# An antibody Fv against TsaE

The target was TsaE from Bacteroidota, the tRNA (adenosine(37)-N6)-threonylcarbamoyltransferase complex ATPase subunit type 1.

Target sequence: MNFRAPDLPAMEEVAKQLIDLLPDDGIIVVEGEMGAGKTTLITQLCAALGVEDKVSSPTFSLVNEYRTSDDDLIFHFDLYRLEDPEEALDFGIEEYFDQGARCFIEWADRLGSYLPETHYVISIEDQEGTRSITFTKNQ

Starting design: VH: QVQLQQPGTELVNPGASLKMSCKTSGYVISLVGQHWVKQTPGQGLEWIGAILSLVGLISYSQKFKGKATLTTDTSSSTAYMQLSSLTSEDSAVYYCARIQHEALAYWGQGTSVTVSS VL: QIVLTQSPSSLAVSVGEKVTLSCKSSQSLFIEKENGNSLAWYQQKSGRSPKLLLHWASNRASGVPDRFTGSGSGTDFTLTISSVKAEDLAVYYCQQLINETMTFGGGTKLEIK

Predicted complex (target, then binder):
């Protein structure tokens, strides 16, 4: 499915539509170039799920956690700094995947073959100020 | 649940080194920044530094470069701070803490270090 | 390094009074990419570890009562306690995190008359 968001209010509406397509838990890869709006979209997805905390890309950390209004867990990963995917698995990153939470993952290609095969992909691309957003399920 | 456990007290001689521990549970220590904070009696909080061990990122306050060394042992879920060349000015409470939301959301109970002759 | 200056250094108030604590930064704490100010507030009671009250200048941490509010932007920030309770006796610290370097303010000691 394809969406276009020329501004932040449009991004908010796209996020609401995407939440209706997503399961209650699982892995959601958010991909795009640096500055394309990945963290902004994740912020809007979290807001649509009832997260009241400020959502930001983790600084000096690879993961942040949030609670929805229904007390469900969300994990937000930013793997930009990850260079060796085997080290992440050796240190138990899977423990986050197994908690029945939604996991939003930026830079998931850094996991290589260790990214679980069952996941969703949201791609965001900046086209001269307008965001082009695509949603697919990877099986 | 997230917990950080520190030993309560350490008594050390001047000139010695001390390696103090921070045992963690409820998260994967290598994926989250581990911070260390000093508090001298009657004074405020001083940030020492932080380590994000999976990616080898270590940041120190300028004051503590060469004084403090941060490491982790992921297999035991333990963060360590070593202080070198101890003097009476190093007598303080030392906290370990975990970052979240650009703030230190979880704290250990602190280790009280006394440097005495 | 970024210097945080807190004022007053101490104050004493009666239960039920409104308290406003100041934290001023030597540099802007606004992060444009995040559209937010990287400032936190902590409460520390005697003999205990600091407790996070607020992050991102105005977001209350879980379990923090509504009487604690944060405001401000750029270099000027405030922590307001709308109706002080006896259990609010503590030292209050602000903290910034810019470019992976953290600093704390000097603290404000709140006493209850």
């Amino acid at each position: 499915m394809n969406f276009r968001a020329p501004d932040l209010p449009a991004m908010e509406e796209v996020a609401k539509q995407l939440i209706d397509l997503l399961p209650d838990d699982g892995i959601i890869v958010v991909e795009g170039e640096m500055g394309a709006g990945k963290t902004t979209l994740i912020t809007q997805l979290c807001a649509a799920l009832g997260v009241e905390d400020k959502v930001s890309s983790p600084t000096f950390s690879l993961v942040n956690e949030y609670r929805t209004s229904d007390d469900d867990l969300i994990f937000h990963f930013d793997l930009y700094r990850l260079e060796d995917p085997e080290e992440a698995l050796d240190f138990g990153i899977e423990e986050y995947f197994d908690q029945g939470a939604r996991c939003f993952i930026e830079w998931a290609d850094r996991l290589g073959s260790y990214l679980p095969e069952t996941h969703y992909v949201i791609s965001i691309e900046d086209q001269e100020g307008t965001r082009s957003i695509t949603f697919t399920k990877n099986q | 649940q997230v917990q950080l456990q520190q030993p309560g007290t350490e008594l050390v001689n001047p000139g010695a080194s001390l390696k103090m521990s921070c045992k963690t549970s409820g998260y994967v220590i290598s994926l989250v920044g581990q911070h260390w904070v000093k508090q001298t009696p009657g004074q405020g909080l001083e940030w020492i530094g932080a380590i994000l061990s999976l990616v080898g990122l270590i940041s120190y306050s300028q004051k503590f470069k060469g004084k403090a060394t941060l490491t982790t042992d992921t297999s035991s879920s333990t963060a360590y701070m070593q202080l070198s060349s101890l003097t009476s000015e190093d007598s303080a409470v030392y906290y370990c803490a975990r970052i979240q939301h650009e703030a230190l959301a979880y704290w250990g109970q602190g280790t009280s270090v006394t440097v005495s002759s | 390094q970024i210097v945080l200056t807190q004022s007053p250094s101490s104050l004493a108030v009666s239960v039920g009074e409104k308290v406003t604590l100041s934290c001023k930064s030597s540099q802007s704490l606004f992060i444009e990419k995040e559209n937010g100010n990287s400032l936190a507030w902590y409460q520390q009671k005697s003999g205990r570890s600091p407790k996070l009250l607020l992050h991102w200048a105005s977001n209350r941490a879980s379990g923090v009562p509504d009487r604690f509010t944060g405001s401000g932007s750029g270099t000027d920030f405030t922590l307001t306690i709308s109706s002080v309770k006896a259990e609010d006796l503590a030292v209050y610290y602000c903290q910034q995190l810019i470019n992976e370097t953290m600093t704390f303010g000097g603290g404000t000691k709140l006493e209850i008359k």

All structures and outcomes described here were predicted by computation, and none was measured in an experiment.

## CDR-H1 and CDR-H2

The first candidate carried VH p.Gln34His, at a position with no stable target contact. (Numbering is sequential along each chain, and residues without a VH or VL label are the target's.) The change was predicted to be harmless but brought no gain, so it was dropped. The histidine found no steady partner either, although VH Ile99 now touched Phe60.

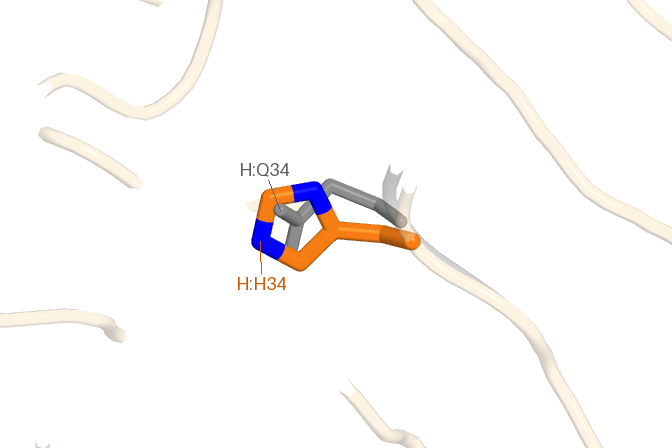
VH p.Gln34His is shown with the old side chain gray and the new one orange; target residues, blue in close-ups, are too distant to appear here. Each close-up shows one of several predicted models, with close polar atoms joined by dashes; the text counts only contacts that most of the models share.

VH p.Val28Leu replaced a valine that lay against Tyr96 and hydrogen-bonded to it through its own backbone. Predicted binding was about the same, and valine stayed. Leucine kept both interactions and also reached Gly92 and Ile93, while VH Leu52 lost Leu62.

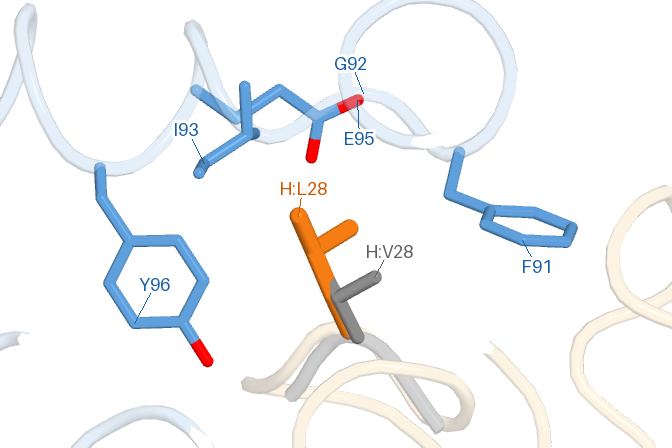
VH p.Val28Leu is shown with target Phe91, Gly92, Ile93 and Tyr96.

The next candidate combined VH p.Tyr27His and VH p.Ser59Val. The tyrosine had grazed Tyr96, and the serine had rested on Phe60. The predicted effect was neutral, and neither change was kept. Histidine made only glancing contacts, and valine still met Phe60. Added packing elsewhere on Phe60 and Phe91 may have offset the loss of the salt bridge between VH Arg98 and Glu65.

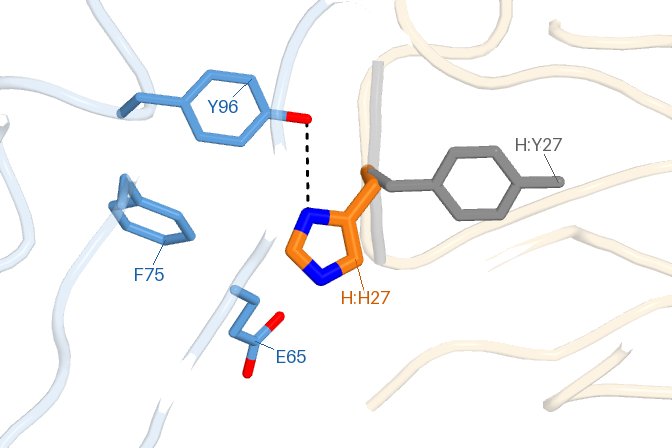
VH p.Tyr27His is shown with target Glu65, Phe75 and Tyr96.

VH p.Leu52Tyr came with VH p.Leu54Ala. The first leucine had contacted Phe60, Ser61 and Leu62, and the second Leu62, Leu82, Glu87, Ala88 and Phe91. The modelled interaction got stronger, making this the best design so far. Tyrosine covered Phe60 and Ser61, while alanine only brushed the target.

CDR-H1 contacts shifted too: VH Ser30 gained a hydrogen bond to the Ala88 backbone, VH Val28 reached Gly92 and VH Leu31 traded Tyr96 for Leu89, while VH Gly33 lost its backbone bond with Phe60. The pair may have let this neighbouring loop settle more favourably, but neither change was tested alone.

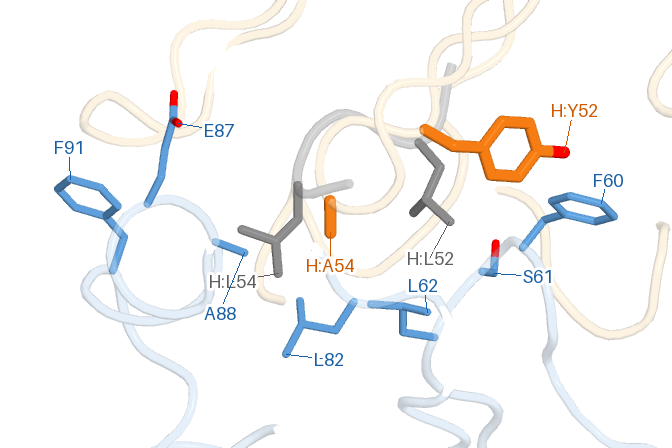
VH p.Leu52Tyr and VH p.Leu54Ala are shown with target Phe60, Ser61, Leu62, Ala88 and Phe91.

## Around the target's Phe60 loop and Ala88–Tyr96 stretch

On that background, VH p.Val28Ile was paired with VH p.Ile99Tyr. The valine had touched Gly92 and Tyr96, and the isoleucine had scarcely reached Ser61. Predicted binding was far weaker, and both changes were discarded. Tyrosine spread over Pro58 through Ser61 and bonded to the Thr59 backbone, but the hydrogen bonds from VH position 28 to Tyr96 and from VH Ser30 to Ala88 disappeared. The added bulk may have unseated CDR-H1.

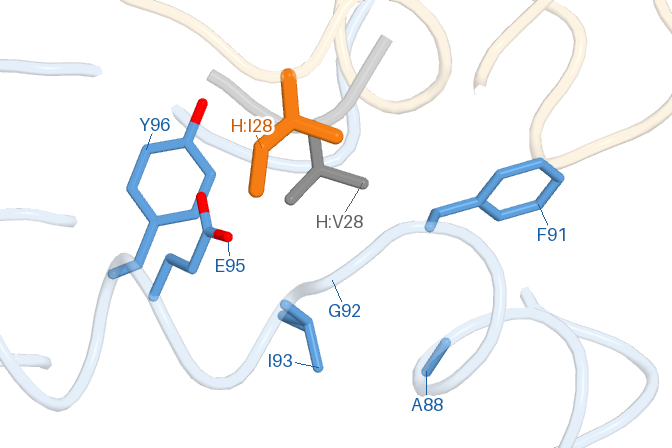
VH p.Val28Ile is shown with target Ala88, Phe91, Gly92 and Tyr96.

VH p.Leu31Tyr and VH p.Val55Asn followed. The leucine had paired backbone to backbone with Leu62 and packed against Leu62, Val63 and Leu89; the valine had touched Leu62 and Arg81. This candidate was expected to be a weaker binder and was set aside. Tyrosine kept the backbone pairing and bonded to Ala88 in place of VH Ser30, but lost Leu89. Asparagine bonded to the Phe60 backbone and lost Leu62. The new polar contacts perhaps did not repay the disturbed nonpolar packing.

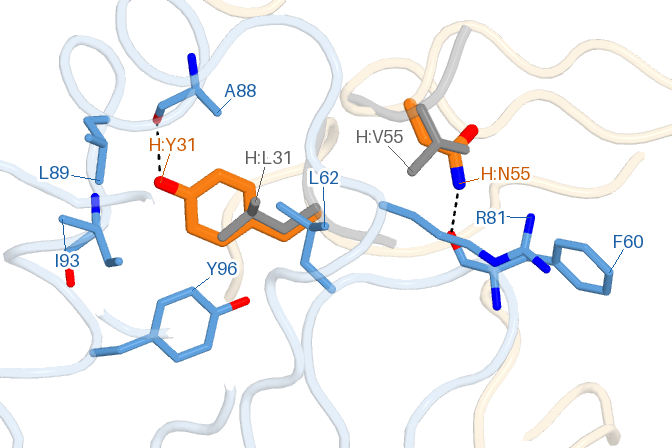
VH p.Leu31Tyr and VH p.Val55Asn are shown with target Phe60, Leu62, Arg81, Ala88 and Leu89.

VH p.Val55Gly removed the same side chain from Leu62 and Arg81, while VL p.Gly36Thr enlarged a residue that had skimmed Lys54. The predicted effect was strongly negative, and the pair was dropped. The binder could not be placed on the target with confidence, so no contacts were available to explain the result.

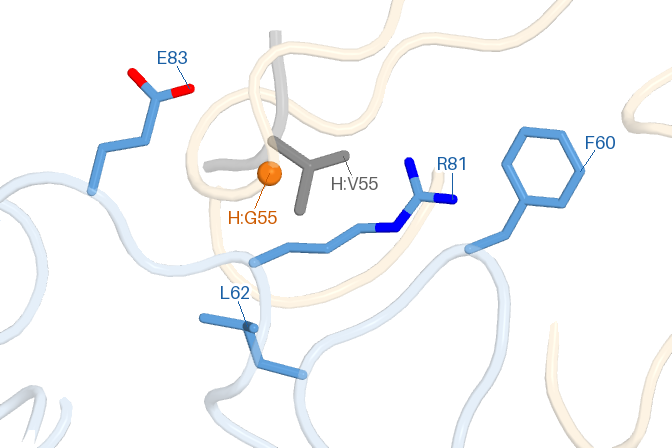
VH p.Val55Gly is shown with target Phe60, Leu62, Arg81 and Glu83.

Another candidate joined VH p.Val28Met, beside Gly92 and Tyr96, with VH p.Gln100Asn, where glutamine had touched Glu65 and bonded to its backbone. The modelled interaction was essentially unchanged, so the pair was not adopted. Methionine preserved the Tyr96 bond and added Leu89 and Ile93, and the shorter amide kept both Glu65 interactions. Each seemed able to do its predecessor's job.

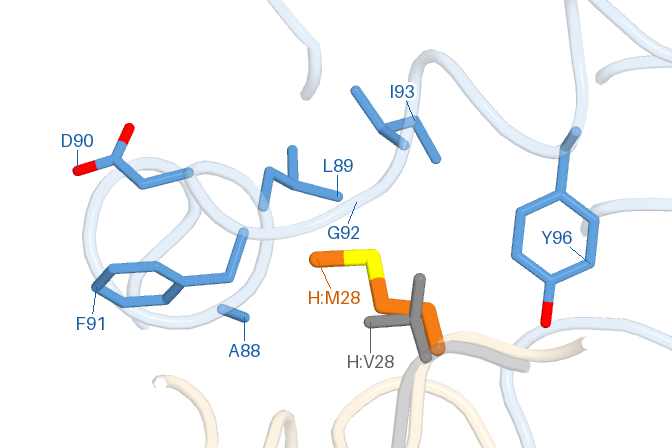
VH p.Val28Met is shown with target Leu89, Gly92, Ile93 and Tyr96.

VH p.Val28Ile was then tried with VL p.Glu34Gln. The valine had sat on Gly92 and Tyr96, and the glutamate's backbone had bonded to Lys54. The combination was predicted to be harmful and was not kept. Glutamine bonded to the Ser57 backbone instead. As in the earlier VH Ile28 candidate, the bonds to Tyr96 and Ala88 and the packing of VH Leu31 on Leu89 were lost. Isoleucine, larger than valine and branched closer to the backbone than leucine or methionine, may fit poorly here, though it was never tested alone.

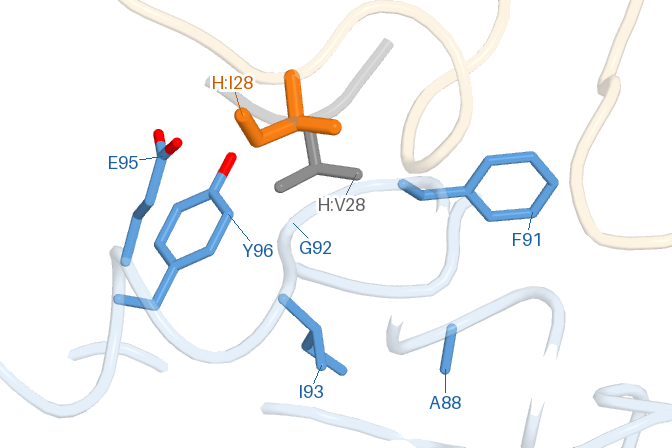
VH p.Val28Ile is shown with target Phe91, Gly92, Ile93 and Tyr96.

VH p.Leu31Lys and VH p.Gly33Asp altered the leucine lying against Leu62, Val63 and Leu89 and a glycine whose backbone had bonded to Ser61. The candidate was expected to be a much weaker binder and was discarded. No reliable arrangement of the complex emerged. Burying charges against a largely nonpolar surface was a plausible cost, as was crowding where the glycine had been.

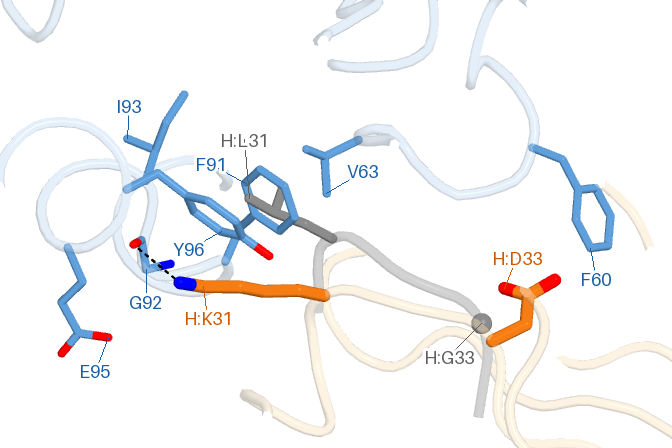
VH p.Leu31Lys and VH p.Gly33Asp are shown with target Phe60, Val63, Phe91, Ile93 and Tyr96.

Next came VH p.Ser30Lys with VH p.Ala54Tyr. The serine had bonded to Ala88, while the alanine had only light contacts, including Leu62 and Leu82. The modelled interaction got weaker, so both original residues stayed. Lysine lay on Phe91, and tyrosine packed broadly and hydrogen-bonded to Glu87 and the Glu83 backbone. These gains apparently did not make up for losing the Ala88 bond and the CDR-H1 contacts with Leu89 and Gly92.

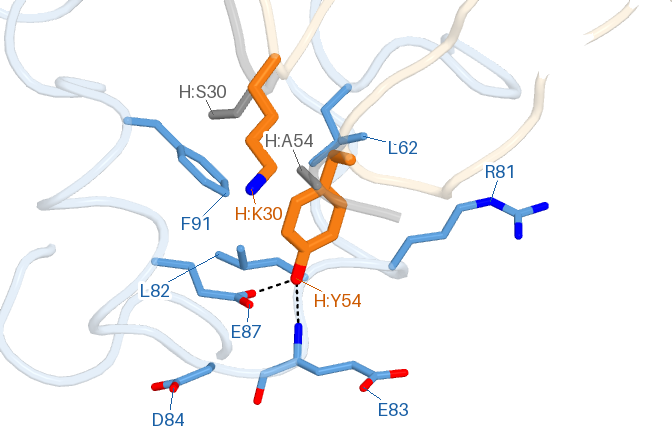
VH p.Ser30Lys and VH p.Ala54Tyr are shown with target Leu62, Leu82, Glu83, Glu87 and Phe91.

## CDR-H3 and the target's Val63–Arg67 strand

VH p.Ala105Asp changed a residue with no lasting target contact. It was predicted to be helpful and became part of the best design so far. Aspartate made no lasting contact either, but VH Gln100 gained a bond to the Val63 backbone and stopped packing on Glu65, and VH Tyr106 lost its bond to Glu65. The contacts did not clearly explain the gain; an indirect effect on loop shape was possible.

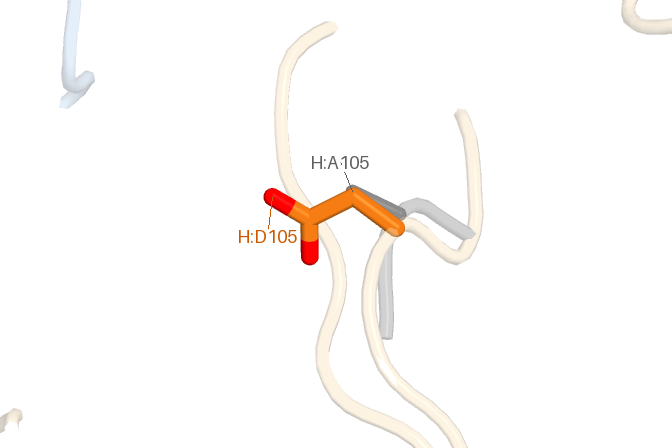
VH p.Ala105Asp is shown with no target residue near enough to draw.

VH p.Gln100Asn returned alongside VH p.His101Ile. The glutamine had bonded to the Val63 and Glu65 backbones, while the histidine had touched Asn64 and Tyr66 and also bonded to Glu65. Predicted binding was stronger, and both changes were carried forward.

Asparagine held the Glu65 backbone. Isoleucine spanned Asp53, Lys54, Asn64 and Tyr66, with its backbone bonded to Asn64. VL Asn59 also engaged Glu52 and Lys54, although VH Glu102 lost its bond to Thr59. Broader packing across the strand and adjoining loop probably helped. The earlier neutral candidate containing VH Asn100 pointed toward the isoleucine as the cause, without isolating it.

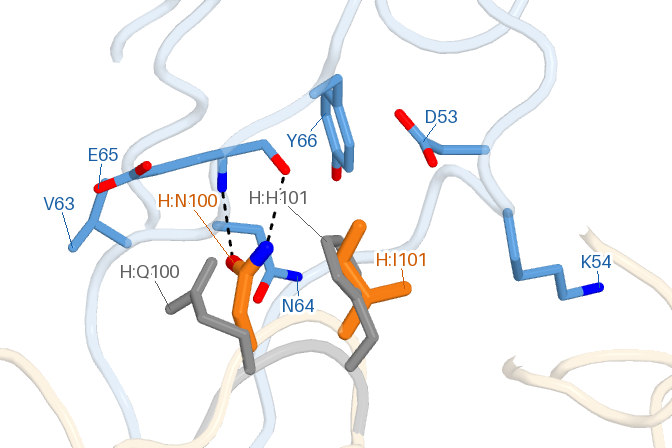
VH p.Gln100Asn and VH p.His101Ile are shown with target Asp53, Lys54 and Val63 through Tyr66.

## The target's Glu52–Leu62 region

VH p.Gly33Leu added a side chain where the glycine backbone had bonded to Ser61. The predicted effect was negative, and glycine was retained. Leucine packed against Phe60, but the Ser61 bond vanished, and VH Val55 and VH Leu57 lost contact with Phe60. A side chain here seemed to compete with CDR-H2 for that ring.

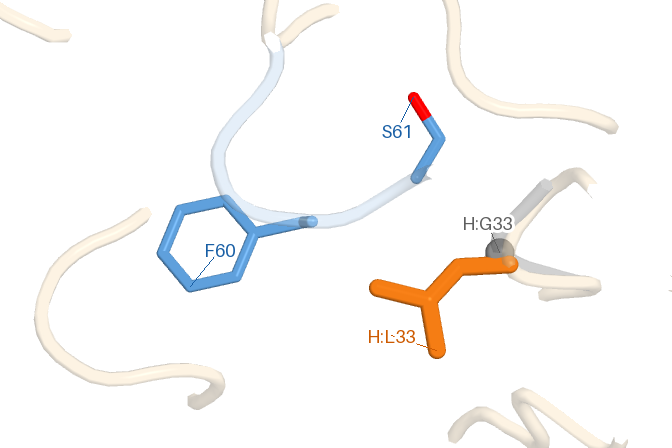
VH p.Gly33Leu is shown with target Phe60 and Ser61.

VL p.Arg60Ile replaced an arginine in marginal contact with Asp53. Predicted binding hardly moved, and the change was not adopted. Isoleucine only grazed Glu52 and Asp53, suggesting that this position contributed little.

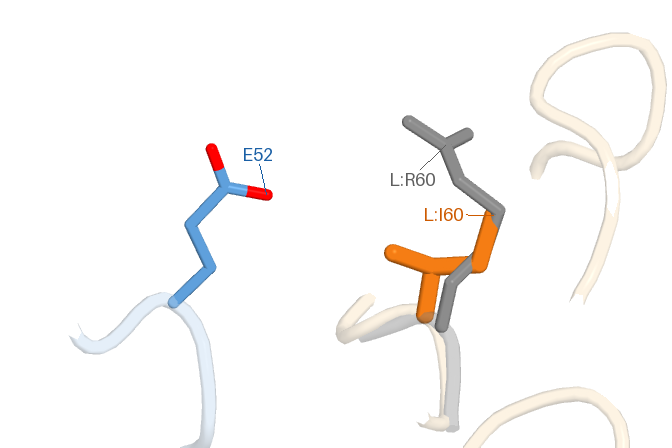
VL p.Arg60Ile is shown with target Glu52.

VH p.Gly33Gln was combined with VH p.Ile101His. The glycine had bonded to Ser61, and the isoleucine had contacted Asp53, Lys54, Asn64 and Tyr66. The modelled interaction got far weaker, and neither change was kept. Glutamine packed on Phe60 and paired with its backbone, while VH Val55 and VH Leu57 again lost that residue. Histidine regained the Glu65 bond but gave up Asp53 and Lys54. Both sites may have contributed to the decline.

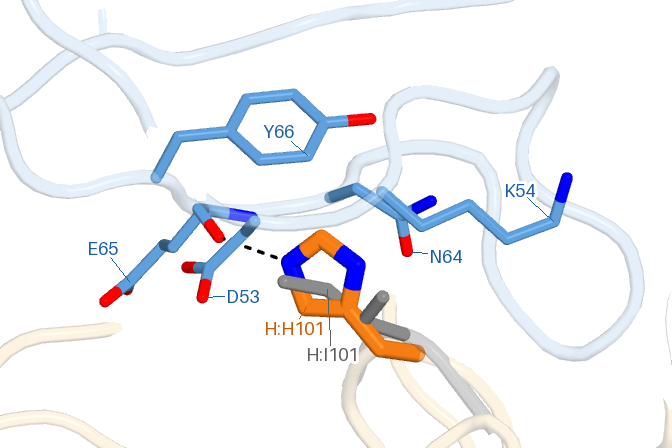
VH p.Ile101His is shown with target Asp53, Lys54, Asn64, Glu65 and Tyr66.

## The whole interface

The best design overall carried p.Leu52Tyr, p.Leu54Ala, p.Gln100Asn, p.His101Ile and p.Ala105Asp, all in VH. It was expected to be a far stronger binder than the starting design, and its interface was modelled with confidence.

Final design: VH: QVQLQQPGTELVNPGASLKMSCKTSGYVISLVGQHWVKQTPGQGLEWIGAIYSAVGLISYSQKFKGKATLTTDTSSSTAYMQLSSLTSEDSAVYYCARINIEALDYWGQGTSVTVSS VL: QIVLTQSPSSLAVSVGEKVTLSCKSSQSLFIEKENGNSLAWYQQKSGRSPKLLLHWASNRASGVPDRFTGSGSGTDFTLTISSVKAEDLAVYYCQQLINETMTFGGGTKLEIK

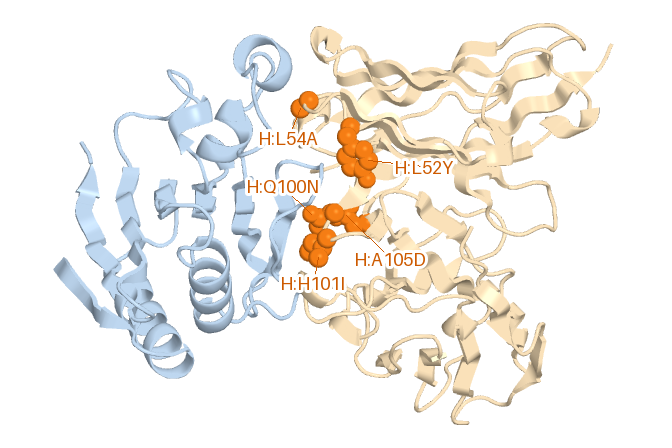
The final complex is shown with the target pale blue, the binder pale orange and the side chains that differ from the start as orange spheres.

The predictions favoured a binder that covered Phe60 with aromatic and aliphatic side chains (VH Tyr52, Val55 and Leu57), with a small alanine at VH 54 and glycine at VH 33. In CDR-H1, they favoured nonpolar VH Val28 on Gly92 and Tyr96, with leucine or methionine tolerated, small polar VH Ser30 bonded to Ala88, and aliphatic VH Leu31 against Leu62 and Leu89.

Along the target's strand, the preferred design had VH Arg98 salt-bridged to Glu65, an amide at VH 100 and isoleucine at VH 101, with aspartate at VH 105 apparently helping indirectly. VL His55, Trp56 and Asn59 covered the neighbouring Glu52–Lys54 segment.

The predictions disfavoured every side chain tried at VH 33. On the less certain evidence of paired changes, they also argued against isoleucine at VH 28, lysine at VH 30 or 31, tyrosine at VH 31, 54 or 99, and loss of the valine at VH 55. Extra contacts did not improve predicted binding when they came at the expense of the Ala88 bond or the CDR-H2 packing around Phe60.